# Minibinder variants against archaeal cytidylate kinase

The target is an archaeal cytidylate kinase: MIVTVSGPHGSGKSTYAARLAGSLGLRHVSAGLMFRKLADERKVSLEKFQELAAADPNFDRLVDERTMAEAERGDIVVDGQLAGWVLKEISDLRVLLTAPLVVRLERIAARDHISLEEARRQTLHREGVQAERYRKHYGFSIDDWSIYQLILDTSFGSIEDTAEILHAAALTAKNAKIGNTPGKNPEVQPIPADTIHR

The starting binder, which is the first working design: MSEEEKKEADRIAEIMRKILRKVQKAKNLEELAKLGKELSKYMDEFKEKFGEYYPGVDLDDWAEMVPKKAYDLLQ

The two are predicted to dock like this:
């Protein structure tokens, strides 16, 4: 089973991805920590690896390609702002976590021990640079939510409530994969589209 | 987790936060490289002692701040 958890900074993606992986007995990989893994594999210091990355404009794509290769082995939760798009062809469930901008900025300010004004400046800058990089290098907009089967606001319930919803969505995706085998689970049959619009 | 373990985790996290604030203000790649090396040492200790998933800490996002600042300085 392959699950992706995406979201903007301060949405809680790493927290919920880790909890989901633990509750399902799956591996957990973050795009951010893949950089450290690559440095270790090349037997260079993180400092030296950063110098190599700065000299090669395609290095970000190397990180993404290794994340995809790791995910192809299956039984994994991948967290990352682009994880759903990079892995859309092989993932079983693609989740987008959201929260209102003010809530995200308050979480980042509290996490990093910085002012709300500083959190706003840093976050808007980082998200703007990333959105442009993704459009340029991958040809899609981070505002395109069409690939996600679950879009979940993390600000309205408790951490435990949100984690339970994610767990149920993952079980639903797993059962739907099994239920597409003829005769296995008739209760998972799709509802005809003309009955849904009611 | 004990109260002593929580206090140690919070202490190391605050050290990392101080380093990250310096990263945001770094003026050149040499300064940034020194800060990144220092940060990595504390991140390794934190992960070993307390794991990747600790409330109020995001090792994944914090690890990305150094190479992204390097990219900004090269533009």
């Amino acid at each position: 089973m392959i699950v992706t958890v995406s979201g903007p900074h301060g949405s809680g993606k790493s927290t919920y991805a880790a909890r989901l992986a633990g509750s399902l007995g799956l591996r957990h990989v973050s795009a951010g920590l893949m950089f450290r893994k690559l440095a270790d594999e090349r037997k260079v210091s993180l400092e030296k690896f950063q110098e190599l990355a700065a000299a090669d404009p395609n290095f970000d794509r190397l990180v993404d390609e290794r994340t995809m290769a790791e995910a192809e082995r299956g039984d994994i939760v991948v967290d990352g702002q682009l994880a759903g798009w990079v892995l859309k062809e092989i993932s079983d469930l693609r989740v987008l976590l959201t929260a209102p901008l003010v809530v995200r900025l308050e979480r980042i300010a509290a996490r990093d021990h910085i002012s709300l004004e500083e959190a706003r400046r840093q976050t808007l800058h980082r998200e703007g640079v990333q959105a442009e990089r993704y459009r340029k290098h991958y040809g899609f907009s981070i505002d395109d939510w069409s690939i996600y089967q679950l879009i979940l606001d993390t600000s309205f319930g408790s951490i435990e409530d949100t984690a339970e919803i994610l767990h149920a969505a993952a079980l639903t995706a797993k059962n739907a994969k099994i239920g597409n085998t003829p005769g296995k689970n008739p209760e998972v049959q799709p509802i005809p589209a003309d009955t849904i619009h009611r | 987790m004990s109260e002593e373990e929580k206090k140690e985790a919070d202490r190391i996290a605050e050290i990392m936060r101080k380093i990250l604030r310096k990263v945001q203000k770094a003026k050149n790649l040499e300064e940034l490289a020194k800060l990144g090396k220092e940060l990595s040492k504390y991140m390794d200790e934190f992960k070993e002692k307390f794991g990747e998933y600790y409330p109020g800490v995001d090792l994944d996002d914090w690890a990305e701040m150094v190479p992204k600042k390097a990219y900004d300085l090269l533009q």

All structures here are computed rather than measured, and each change in binding reflects how a prediction rates that variant's interface.

## Helix 1 and the start of helix 3

Problem: Binder R21, in helix 1, hydrogen bonds to the backbone of target D112 and H113 and rests against I114. What does R to E at position 21 do?

Solution: The predicted effect is negative, and R21 stays. The variant cannot be placed reliably on the target. Glutamate probably lacks the reach and the hydrogen bond donors that let arginine hold this backbone.

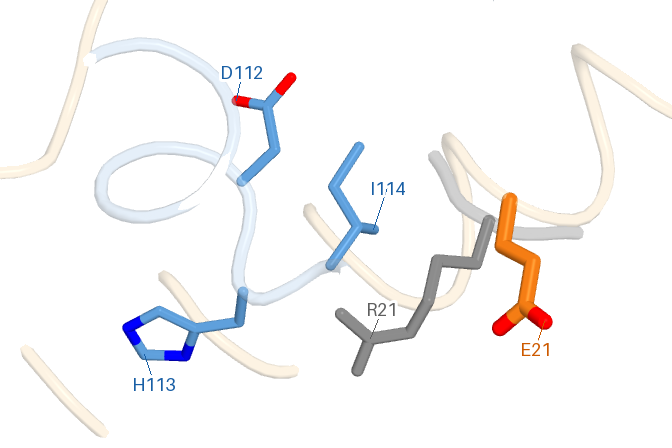
R to E at position 21, with the old side chain gray, the new one orange, and target D112, H113 and I114 blue. Only one of the repeated predictions is pictured each time, with dashes for its possible hydrogen bonds; the text goes by what most predictions agree on, which may be fewer bonds.

Problem: Binder D61, in helix 3, lies against target R111 and forms salt bridges with R111 and R126. How does D to Y at position 61 fare?

Solution: It has a strongly negative predicted effect, and its binding position is uncertain. Tyrosine brings bulk without charge, which likely suits these arginines poorly.

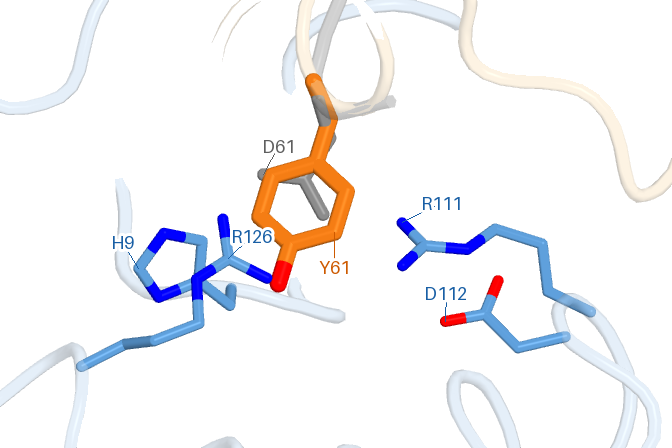
D to Y at position 61, overlaid on the working design's pose, with target H9, R111, D112 and R126.

Problem: Binder D60, also in helix 3, touches and hydrogen bonds to target S30, close to the like charge of target D79. What follows from D to H at position 60?

Solution: The predicted effect is large and negative, with no dependable model of the complex. The ring may fit poorly beside S30, outweighing any relief from charge repulsion.

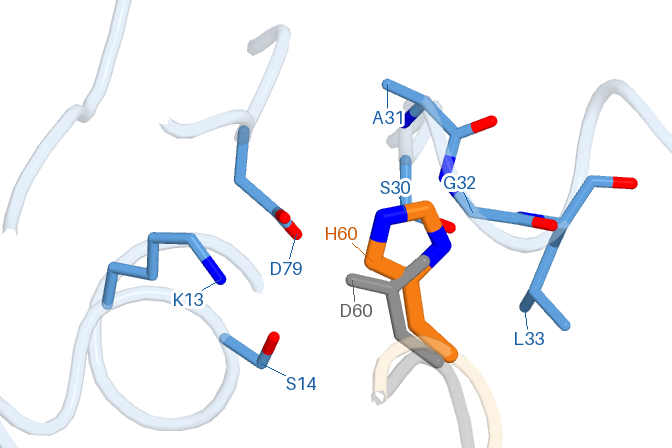
D to H at position 60, overlaid on the working design's pose, with target residues including S30, G32 and D79.

Problem: Binder R17, in helix 1, hydrogen bonds to the backbone of target R111 and lies along D112 and H113. What comes of R to Y at position 17?

Solution: This mutation is strongly negative in the prediction, and the new contacts are unresolved. A rigid ring probably cannot follow arginine's path to the backbone.

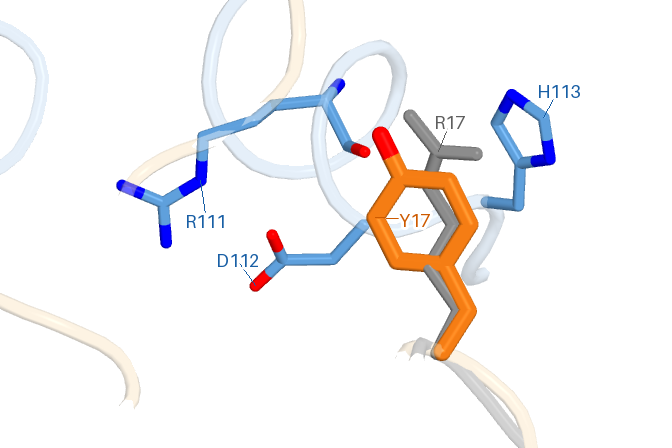
R to Y at position 17, overlaid on the working design's pose, with target R111, D112 and H113.

Problem: What if the same arginine, with its bond to the target R111 backbone, is instead changed from R to Q at position 17?

Solution: Again the predicted effect is strongly negative and the placement unreliable. Glutamine can donate hydrogen bonds, so the loss suggests that arginine's length or charge also matters.

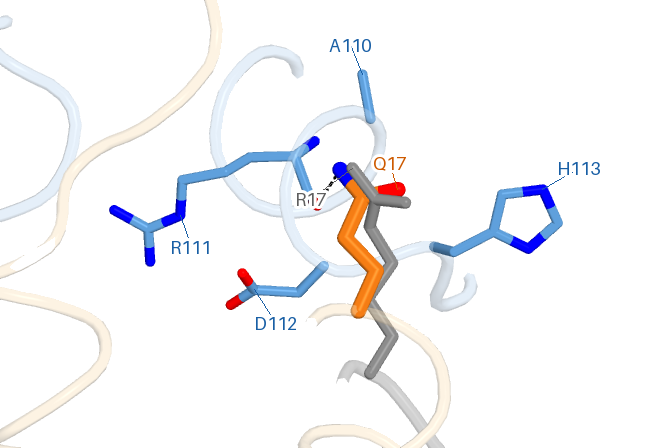
R to Q at position 17, with target A110, R111, D112 and H113.

## The ends of the binder chain

Problem: Binder L74, at the end of helix 3, sits against target A54. How does L to Y at position 74 compare?

Solution: The predicted effect is neutral, so L74 stays. Tyrosine meets target P57 instead, while binder K68 settles against target Q130. The new contacts seem to be worth about as much as the old.

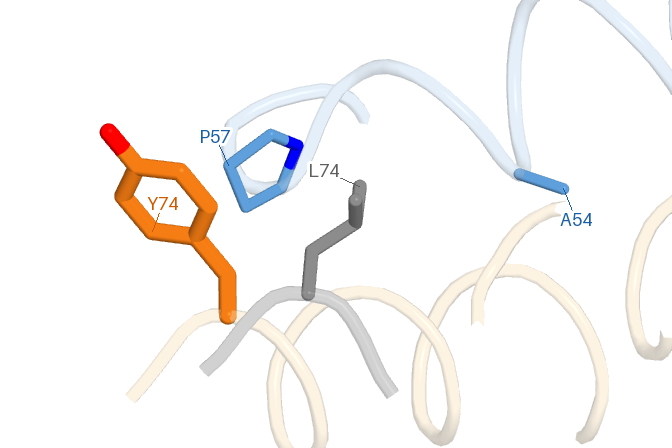
L to Y at position 74, with target A54 and P57.

Problem: Binder E3, early in helix 1, has no lasting contact with the target. What does E to K at position 3 do?

Solution: The prediction is essentially unchanged, and E3 is kept. Lysine also makes no lasting contact, although binder Y71 now leans on target R133. Position 3 is probably too far from the target for its charge to matter.

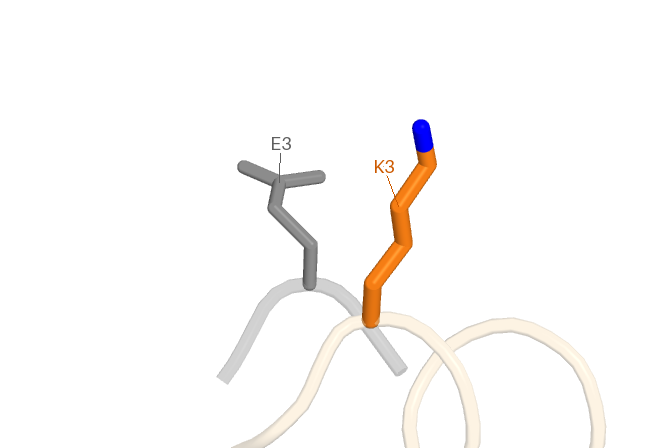
E to K at position 3, with no target residue near enough to draw.

## Helix 3, its preceding loop and helix 1

Problem: Binder D58, in the loop before helix 3, rests on target R111 and forms a salt bridge with it. What is the effect of D to W at position 58?

Solution: A large negative effect is predicted, and no trustworthy arrangement emerges. Tryptophan cannot form the salt bridge, and its size may also crowd the site.

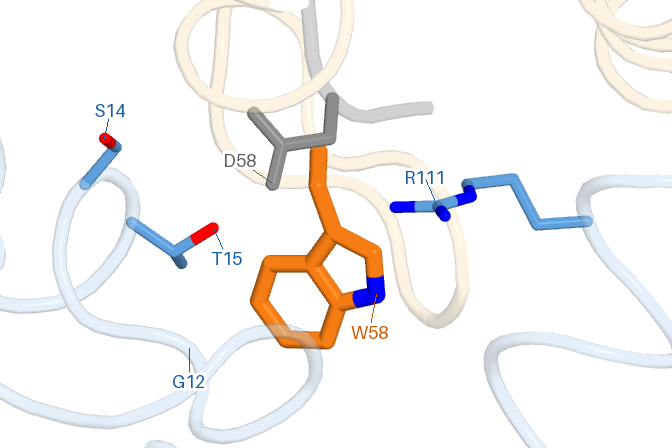
D to W at position 58, with target G12, S14, T15 and R111.

Problem: Binder E64, in helix 3, touches target G32 and hydrogen bonds to its backbone. How does E to N at position 64 fare?

Solution: Its predicted effect is strongly negative, leaving the binding position in doubt. Asparagine may be too short to reach G32, and it removes a negative charge from a face that meets several target arginines.

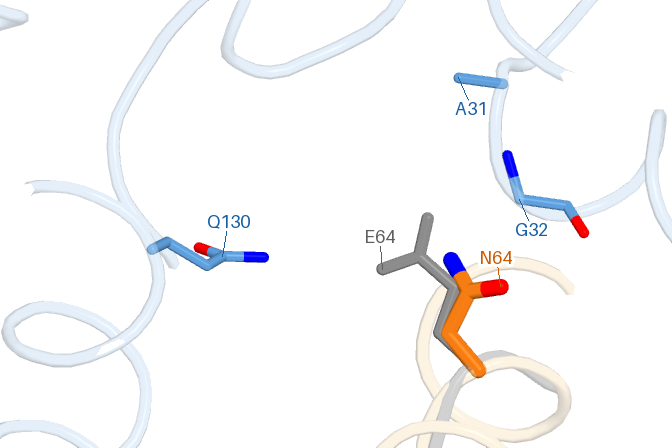
E to N at position 64, overlaid on the working design's pose, with target A31, G32 and Q130.

Problem: Binder D60 hydrogen bonds to target S30, near target D79. What happens with D to T at position 60?

Solution: The predicted effect is strongly negative, with no reliable contacts to inspect. Since small threonine suffers as histidine does, bulk alone is an unlikely explanation. The site appears to prefer aspartate's carboxylate despite the nearby acid.

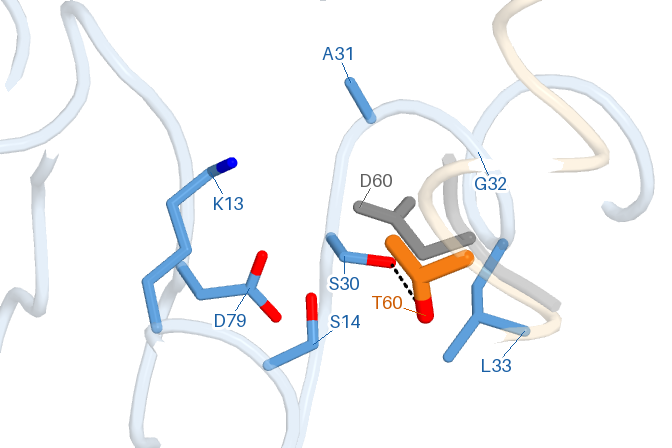
D to T at position 60, with target residues including S30, G32 and D79.

Problem: Binder E14, in helix 1, hydrogen bonds to target H113. What follows from E to K at position 14?

Solution: A negative effect is predicted. Lysine finds no steady partner, and binder R21 loses its bond to the H113 backbone. E14 may therefore help hold this part of the helix against the target loop.

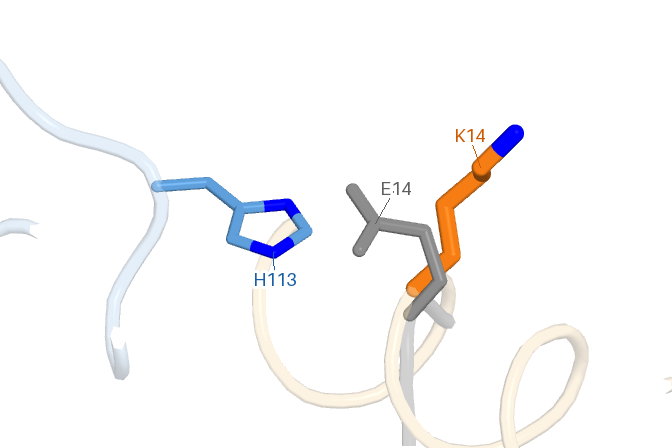
E to K at position 14, with target H113.

Problem: Binder D61 pairs its charge with target R111 and R126. What does L offer here, in the mutation D to L at position 61?

Solution: The predicted effect is large and negative, and the complex is poorly defined. Leucine is much closer to aspartate in shape than tyrosine is, which points to the missing carboxylate as the shared cause.

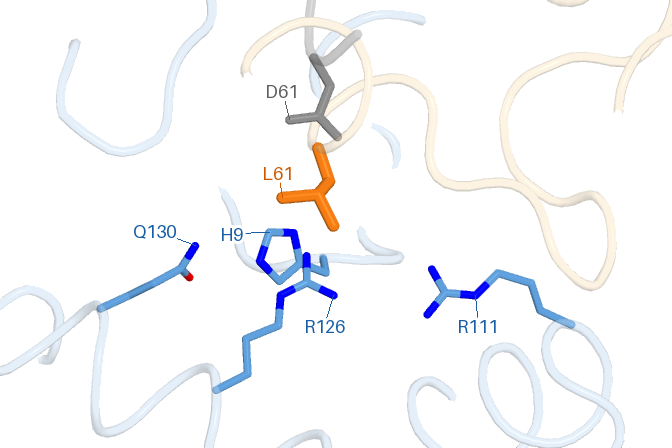
D to L at position 61, with target H9, R111, R126 and Q130.

Problem: Binder R17 lies along target D112 and H113 while bonding to the R111 backbone. How does R to L at position 17 compare?

Solution: It is strongly negative in the prediction, so the starting sequence remains the working design. The variant's placement is uncertain, but hydrophobic packing presumably cannot replace arginine's charged, hydrogen bonding tip.

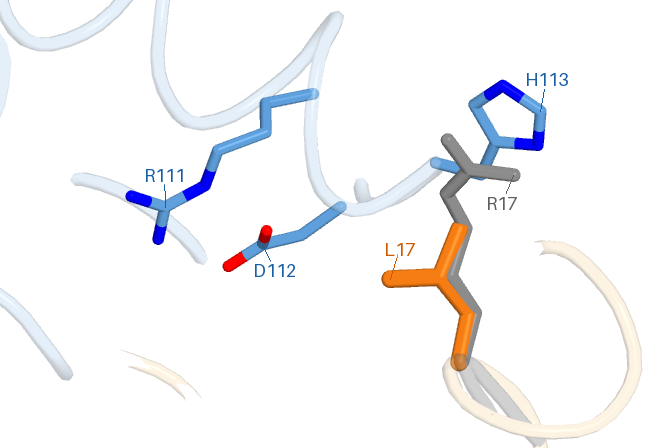
R to L at position 17, overlaid on the working design's pose, with target R111, D112 and H113.

## The middle of helix 3

Problem: Binder K68, in helix 3, only grazes target Q130. What comes of K to D at position 68?

Solution: The predicted effect is strongly positive, and this variant becomes the working design. D68 forms salt bridges with target R126 and R133 and hydrogen bonds to Q130, while binder Y71 comes to rest on R133. The likely reason is that an acid complements arginines that would repel lysine.

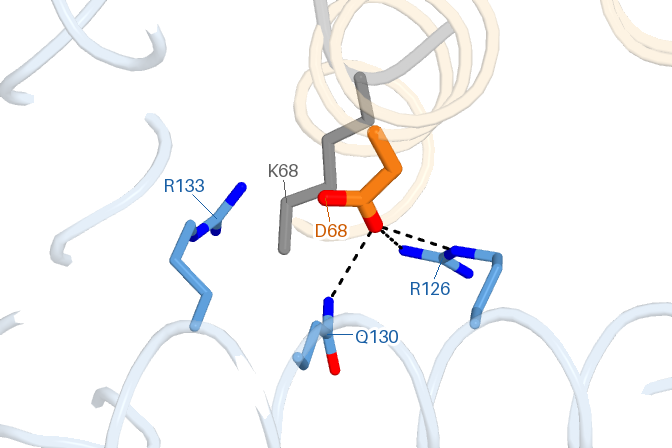
K to D at position 68, with target R126, Q130 and R133.

Problem: Binder D68 now engages target R126, Q130 and R133. What does D to N at position 68 do?

Solution: Against the new working design the predicted effect is negative, so D68 stays. Asparagine only brushes those residues. Because it has nearly aspartate's shape, the comparison suggests that charge is what secures the contacts.

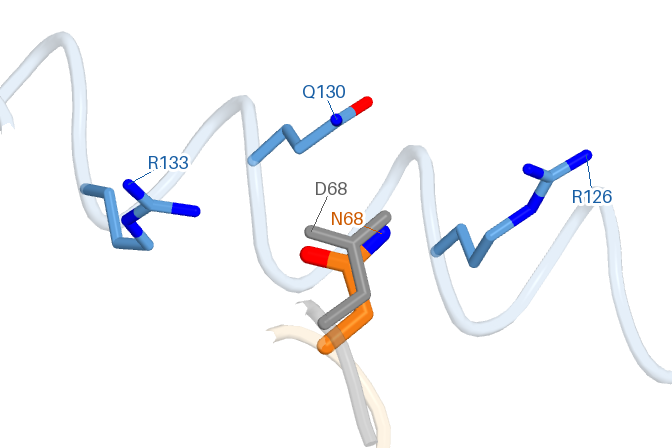
D to N at position 68, with target R126, Q130 and R133.

Problem: In the working design, binder P67 in helix 3 makes only glancing contact with target Q50. How does P to S at position 67 fare?

Solution: This mutation has a positive predicted effect and joins D68 in the working design. Serine itself just skims target Q50 and A54, and the main changes lie elsewhere. Binder D60 gains a salt bridge with target R36, binder E64 gains one with target R126, and the backbone of binder A63 hydrogen bonds to Q50. Meanwhile binder D44 loses its salt bridge with R36, and D60 no longer packs against target S30. Removing proline may let the helix settle into a more favorable position.

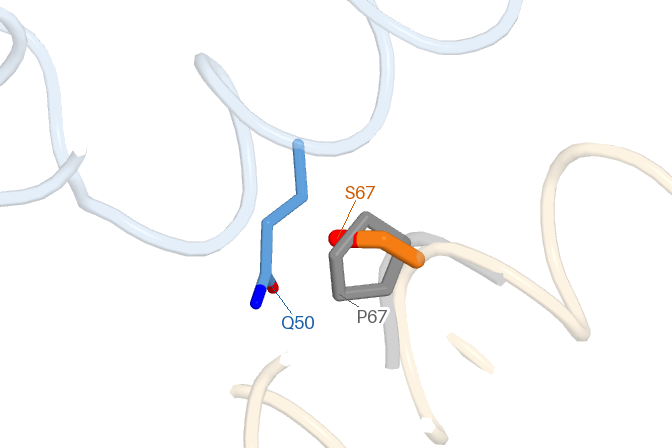
P to S at position 67, with target Q50.

## Around target R111

Problem: With S67 and D68 in place, binder R17 still bonds to the target R111 backbone and touches D112 and H113. What is the effect of R to A at position 17?

Solution: The predicted effect is negative, and R17 is retained. Alanine touches D112 and H113 but loses the backbone bond. The links from binder E14, D60 and A63 to target H113, R36 and Q50, respectively, also disappear, while binder D44 regains R36 and D60 packs against target S30 again. Arginine's reach thus seems to help position the whole binder.

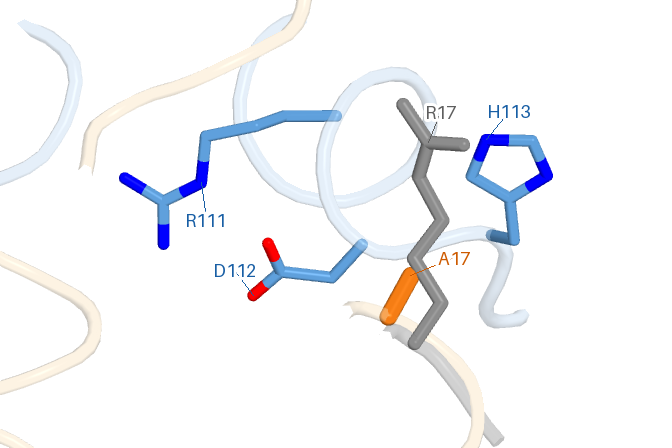
R to A at position 17, with target R111, D112 and H113.

Problem: Binder D61 now hydrogen bonds to target H9, besides resting on R111 and forming salt bridges with R111 and R126. What follows from D to Q at position 61?

Solution: The change is negative in the prediction, so D61 stays. Glutamine hydrogen bonds to H9 and R126 but forms no salt bridges. As with tyrosine and leucine, the lost charge is the likely cause.

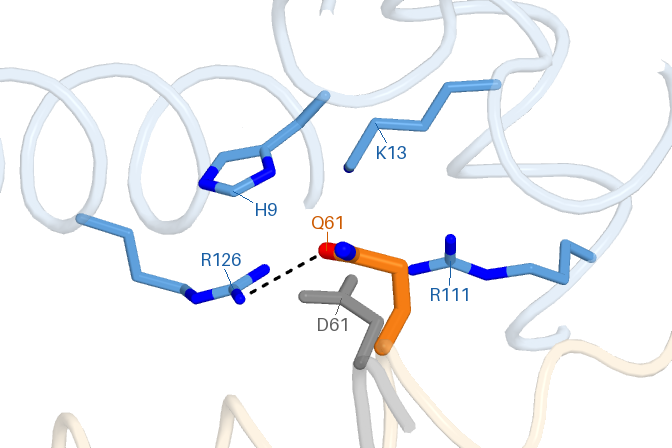
D to Q at position 61, with target H9, K13, R111 and R126.

## What the target asks of a binder

The best design overall carries P to S at position 67 and K to D at position 68. Its interface is confidently modelled, and the predicted effect relative to the start is strongly positive.

Its sequence is: MSEEEKKEADRIAEIMRKILRKVQKAKNLEELAKLGKELSKYMDEFKEKFGEYYPGVDLDDWAEMVSDKAYDLLQ

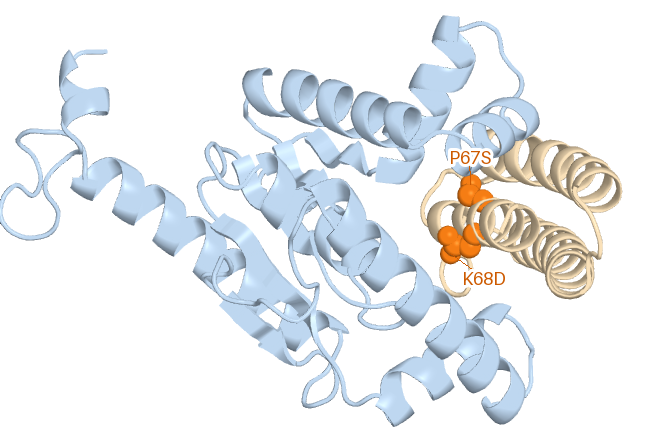
The whole final complex, with the target pale blue, the binder pale orange, and side chains that differ from the start as orange spheres.

The predictions favor an acidic face on helix 3 and its preceding loop, matched to the target's arginines. In the final model, binder D58 and D61 pair with target R111, binder D61, E64 and D68 with target R126, and binder D60 with target R36. Neutral amides are poorer substitutes at positions 61, 64 and 68.

On helix 1, the predictions favor long hydrogen bond donors, R17 and R21, for the target backbone from R111 to H113, along with E14 for target H113. Serine is preferred to proline at position 67, apparently through its effect on neighboring contacts. Positions 3 and 74 each tolerate the one mutation tried.

The choices to avoid are lysine at binder position 68, charge reversal at 14 or 21, replacement of R17, and uncharged side chains in place of the acids that face the target's arginines.